Nanobody edits against small serum protein 1-like

The target is small serum protein 1-like from Polypteridae, possibly a single domain of it.

Target sequence: MMFLAWTLVFSFLGISHSELCIAGQSQMVVTEDGRYVIPTYCTDPFDETIYQSGTKWRTSNCMDCYCEMGGFECCQTKIDVPQNIPDDCIMEFDQNECKYWIFKMDNRSTPC

Starting nanobody, numbered sequentially along the chain: EVQLVESGGGLVQAGGSLRLSCVASGIPIWISTMAWYRQPPGNERDWVATIIATFTEYADSVKGRFTVSRDNAKNTLYLQMNSLEPEDTATYYCWDYLFDIWGQGTLVTVSS

The two are predicted to dock like this:
Amino acid sequence: MMFLAWTLVFSFLGISHSELCIAGQSQMVVTEDGRYVIPTYCTDPFDETIYQSGTKWRTSNCMDCYCEMGGFECCQTKIDVPQNIPDDCIMEFDQNECKYWIFKMDNRSTPC
Amino acid sequence: EVQLVESGGGLVQAGGSLRLSCVASGIPIWISTMAWYRQPPGNERDWVATIIATFTEYADSVKGRFTVSRDNAKNTLYLQMNSLEPEDTATYYCWDYLFDIWGQGTLVTVSS
């Protein structure tokens, strides 16, 4: 049984009023030809998707990550909630863009 | 409007259990780092537990007795409190780190 073993080290690397970061490192695995190596790719800590060294990506929980030589760092910036929304507008959270959109209640294609 | 509302507090005898709820409005909690804090009467607010996606951490004083979880469909954070002790008496607050908002708190009183 082959384990993709990676150690998630929850290190709050720069908790500030505006930013939260975590970091992790790939661990040794056994290759198909029986060698022990430390992978240069990273594994998303939340959904286990594989990313190559030099790749940036966004996690399912709105963290921005970067992989370098098997080590990753993911950071999340606090999200501003829109204020003073006009009565004929609504706001919706866009999970793909990780931000709020504000548009007309009766026409979603019309921005406010 | 964006808000967090705690409920489920009350009076309970030592050794008993309570489940606290924190219902979020206007924010999707599944993307947030969230935490429970408590403030004993006349004391400072103390960290109790944190949840990041599926990862949880607990203060030593509550580890093994308290469990944090969330229900994304109900947009609700929970704190299951078992084997309660009089020292657990406090006002319990939920906090959303990503959006930087607190609930109003719910009082838990544990009698001997």

All structures and outcomes here are computed by a model, and none is measured.

Round 1 makes the edit G26A in the binder's CDR1, where the glycine backbone hydrogen-bonds to target Y100. The variant scores level with the starting design, which remains the baseline. A26 only grazes Y100, while binder F55 picks up target P45. A methyl group seems tolerable here but brings no advantage.

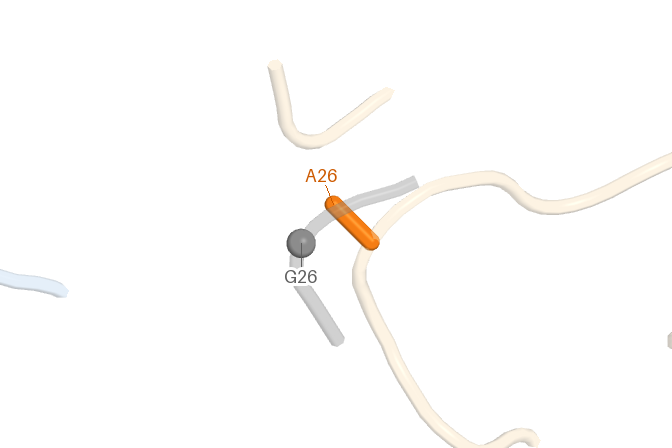
G26A, with the old residue in gray and the new in orange; target residues, blue in the close-ups, are too distant to be drawn here. These views use one predicted model apiece and draw its polar contacts as dashes; the description keeps to bonds found in a majority of the models.

Round 2 combines G26V and T33W in CDR1, where G26 bonds to target Y100 and T33 rests against target L20. The pair scores far below the baseline and is dropped. The model cannot place the binder reliably. Valine restricts a backbone that glycine leaves flexible, and tryptophan needs much more room than threonine, so either could be responsible.

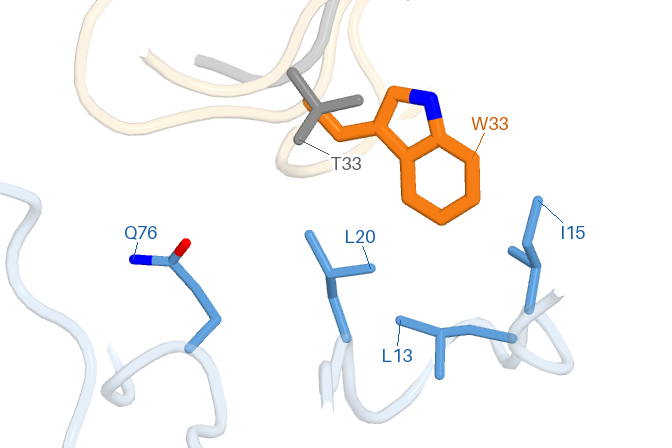
T33W with target L13, I15, L20 and Q76.

Round 3 tests Y97D in CDR3. The tyrosine lies against target E19, L20 and K78 and hydrogen-bonds to the backbone of E19 and L20. The modelled interface deteriorates sharply, and Y97 stays. No dependable binding geometry emerges. Aspartate removes a broad ring and brings negative charge near E19, both plausible costs.

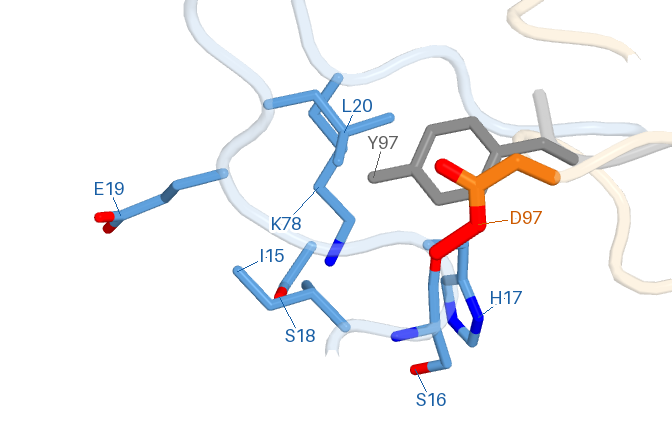
Y97D with target S18, E19, L20 and K78.

Round 4 pairs I31Y in CDR1 with L98Y in CDR3. I31 touches target N61 and F93, and its backbone bonds to Q76; L98 touches target Q76, K78 and I79 and shares a backbone hydrogen bond with I79. The variant comes out far behind in the prediction and is discarded. Its placement is too uncertain to read contacts from. Two tyrosines may overcrowd the area around Q76, though their effects cannot be separated.

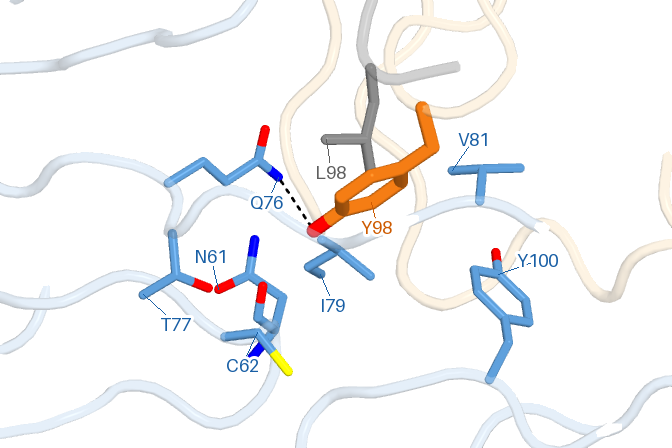
L98Y with target C62, Q76, T77 and I79.

Round 5 introduces I52L in CDR2, where isoleucine contacts target F10. This design scores above the baseline and replaces it. L52 meets target I22 and M63 instead. Leucine has the same size but branches farther from the backbone, which probably helps it reach this hydrophobic patch.

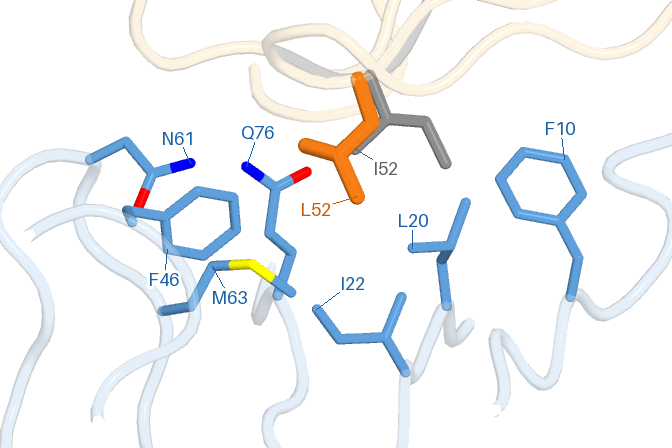
I52L with target F10, I22, F46 and M63.

Round 6 tests Y97F. In the current baseline, the tyrosine contacts target E19, L20, Q76 and K78 and hydrogen-bonds to the backbone of S18, E19, L20 and Q76. The modelled interface improves, and F97 is carried forward. Phenylalanine keeps the same side-chain neighbors without those hydrogen bonds. Together with Y97D, this suggests that the ring is what matters, and that the hydroxyl's bonds may not repay the cost of burying it.

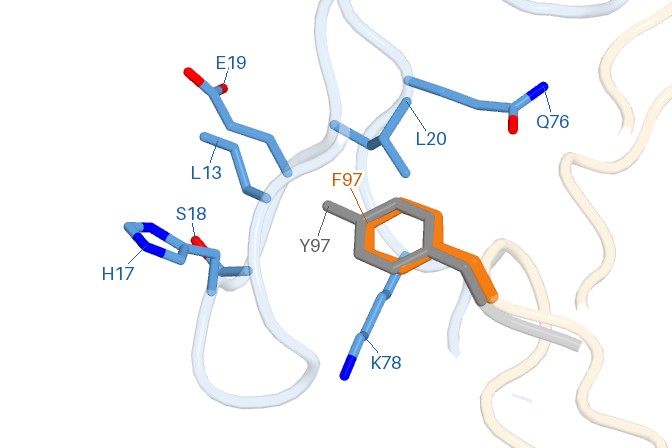
Y97F with target E19, L20, Q76 and K78.

Round 7 combines T50N in CDR2 with L98F in CDR3. T50 touches target F12, while L98 sits against target Q76 and I79, bonding to the I79 backbone. The pair comes out ahead in the prediction and joins the baseline. N50 touches both F10 and F12, and F98 keeps the leucine's contacts while extending to target C62 and F93. Binder I31 gains C62 and Y37 gains F12, whereas binder F55, E57 and F99 lose F10, F12 and Y100, respectively. Fuller burial by the new ring is a plausible reason, but neither edit is tested alone.

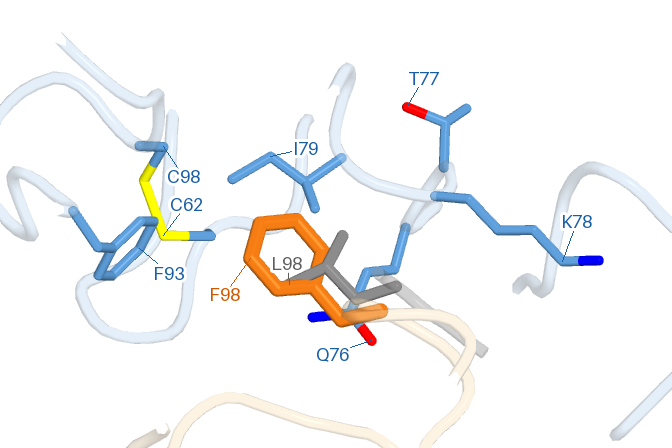
L98F with target C62, Q76, I79 and F93.

Round 8 makes F55Y in CDR2 and F99I in CDR3. F55 lies among target W6, L8, P45 and F46, and F99 against target I79 and F93. The result scores above the baseline, and both edits are kept. Y55 retains L8 and F46 and hydrogen-bonds to the P45 backbone, while I99 contacts I79, V81 and Y100. Binder V2 now touches target Y100, G26 bonds to it again, and I27 reaches F93, although W30 leaves S60. The smaller residue at 99 may let CDR1 settle closer, but this round cannot divide the credit.

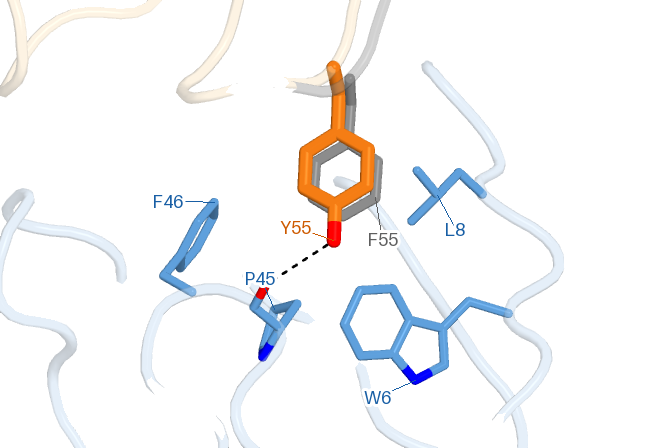
F55Y with target W6, L8, P45 and F46.

Round 9 pairs A53G with Y55F, both in CDR2. A53 touches target F46, and Y55 contacts L8 and F46 while bonding to P45. The prediction is essentially unchanged, so the baseline stands. G53 only brushes F46 and N61, and F55 lies against P45 and F46 without the hydrogen bond. Binder P28 gains target F93 and Q95, while W30 loses N61 and N50 loses F12. Neither the methyl nor the hydroxyl appears essential, unless the edits offset each other.

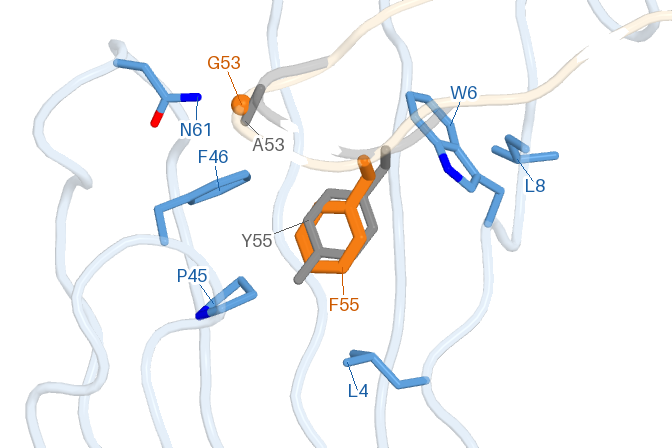
Y55F and A53G with target L8, P45, F46 and N61.

Round 10 combines S32K in CDR1 with F98I. S32 is at the margin of target Q76, whereas F98 contacts target C62, Q76, T77, I79 and F93 and bonds to the I79 backbone. The variant scores far below the baseline and is set aside. The model settles on no trustworthy arrangement. Losing the ring, forcing a long charged side chain in near Q76, or both could explain this.

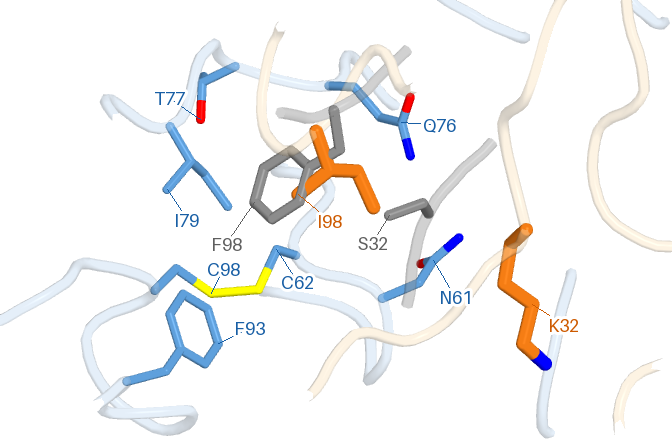
F98I and S32K with target N61, C62, Q76, I79 and F93.

Round 11 tests A53G alone, removing the methyl that touches target F46. It ties with the baseline and is not adopted. G53 again skims F46 and N61, binder Y55 adds side-chain contact with P45, and N50 loses F12. Since A53G is neutral alone, Y55F was probably neutral in round 9 too, which points indirectly to F99I as the source of the gain in round 8.

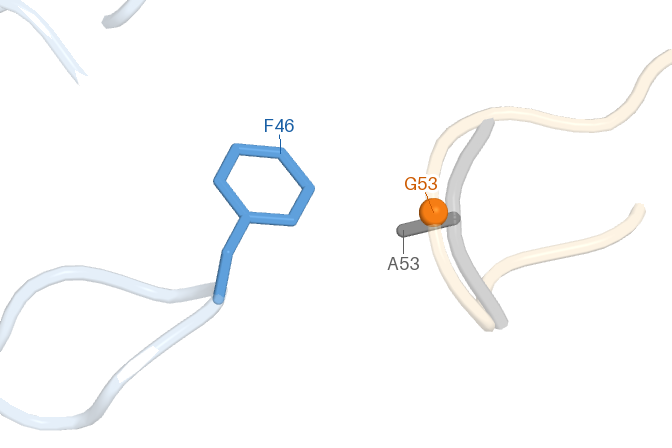
A53G with target F46.

Round 12 pairs G26Y with Y55F, altering the residues that hydrogen-bond to target Y100 and P45, respectively. The design comes out behind in the prediction, and the baseline holds. Y26 finds no lasting partner, and binder V2 and I99 both lose Y100, while F55 still contacts L8, P45 and F46. Given the earlier tolerance of Y55F, the likelier cause is bulk at 26 disturbing the cluster around Y100.

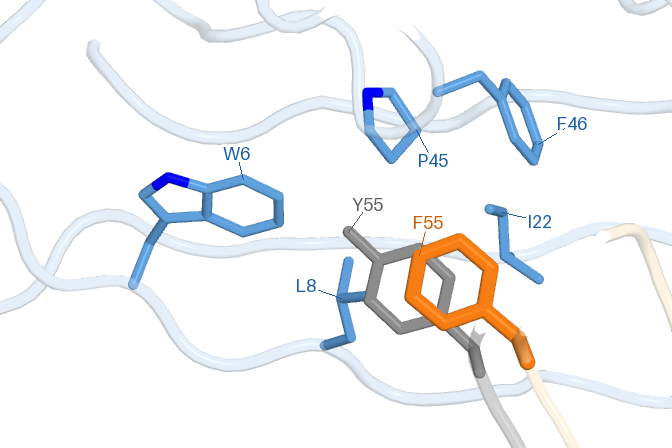
Y55F with target W6, L8, P45 and F46.

Round 13 tests F98P, replacing the ring that spans target C62, Q76, T77, I79 and F93. The modelled interface deteriorates, so F98 stays. P98 keeps Q76, I79 and the backbone hydrogen bond but reaches none of the others. Binder V2 also loses target Y100, and I27 loses F93. Proline is probably too compact to fill the site.

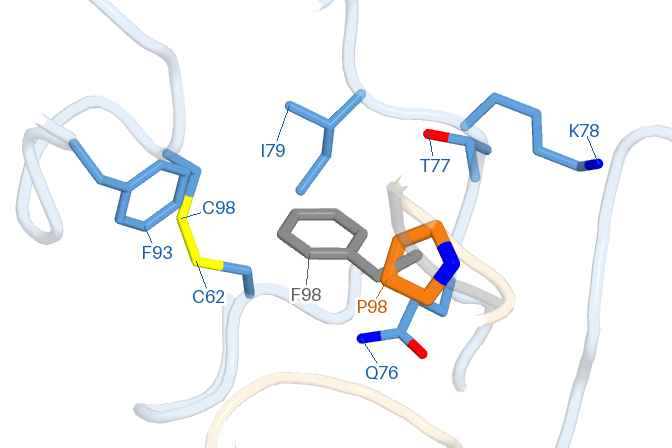
F98P with target C62, Q76, T77, I79 and F93.

Round 14 introduces P28F in CDR1, where proline makes only glancing contact with target F93 and Q95. The edit scores below the baseline and is not kept. F28 contacts F93, and its backbone bonds to target Y100, but binder G26 loses its own bond to that residue. V2 shifts from Y100 to target Q83, and I27 from F93 to Y100. The proline may be holding the loop in a shape worth more than the new contacts.

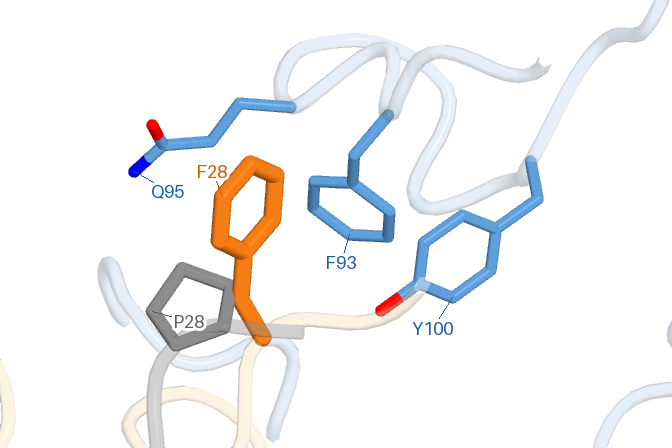
P28F with target F93, Q95 and Y100.

Round 15 tests F98V, at the position touching target C62, Q76, T77, I79 and F93. Valine comes out behind in the prediction, leaving the baseline intact. Like proline, it retains only Q76, I79 and the backbone bond. Binder I99 loses I79, and P28 takes over from I27 against F93. The similar result with an ordinary backbone suggests that the missing ring accounts for both declines.

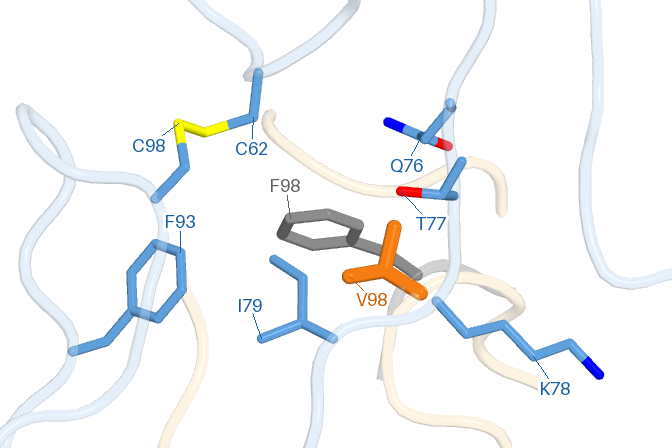
F98V with target C62, Q76, T77, I79 and F93.

Round 16 makes E57N in CDR2, where glutamate touches target F10. The variant scores on a par with the baseline and is not taken up. N57 has no persistent target contact, and binder N50 loses F12. Neither contact, nor the negative charge, seems to contribute much.

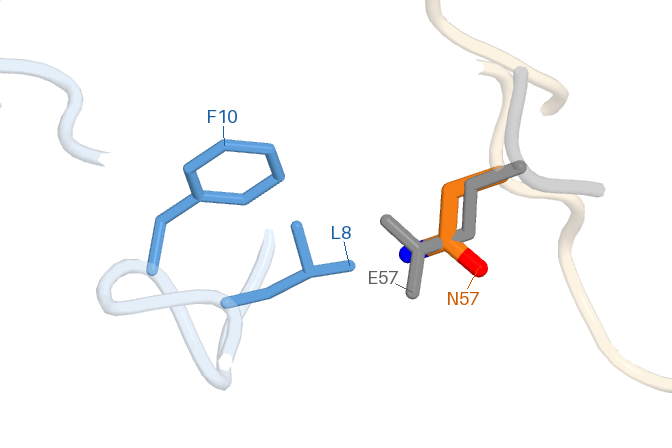
E57N with target L8 and F10.

The best design overall comes from round 8 and carries T50N, I52L, F55Y, Y97F, L98F and F99I. It scores far above the starting nanobody, and its interface is predicted with confidence.

Final sequence: EVQLVESGGGLVQAGGSLRLSCVASGIPIWISTMAWYRQPPGNERDWVANILATYTEYADSVKGRFTVSRDNAKNTLYLQMNSLEPEDTATYYCWDFFIDIWGQGTLVTVSS

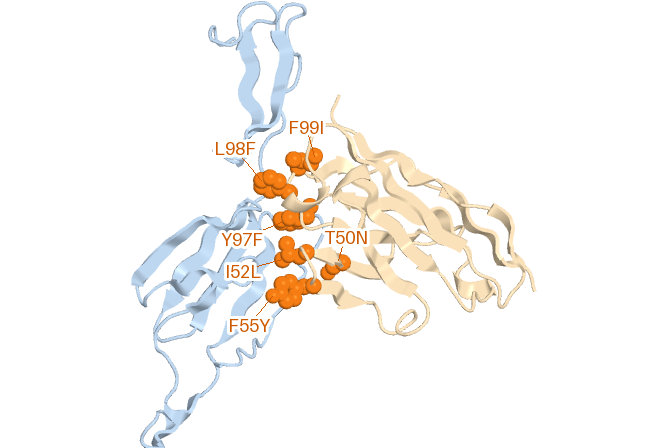
The final complex, with the target in pale blue, the binder in pale orange and the side chains that differ from the start as orange spheres.

The predictions favor a largely hydrophobic CDR3 against this target. Binder position 97 suits phenylalanine beside target E19, L20 and K78. Position 98 suits a phenylalanine that reaches C62 and F93 while its backbone bonds to I79, and isoleucine at 99 fits against I79, V81 and Y100. In CDR2, leucine at 52 suits target I22 and M63, and either tyrosine or phenylalanine appears to serve at 55 beside F46. Positions 53 and 57 tolerate the smaller residues tried. The salt bridge from binder D100 to target K78 is present in the first and best designs but is untested.

The predictions also favor keeping CDR1 compact near target F93 and Y100, with glycine or alanine at 26 and proline at 28. They argue against aspartate at 97, proline or valine at 98, phenylalanine at 28 and probably bulk at 26. Larger residues at 31, 32 and 33, and tyrosine or isoleucine at 98, warrant caution, although each scores poorly only as part of a pair.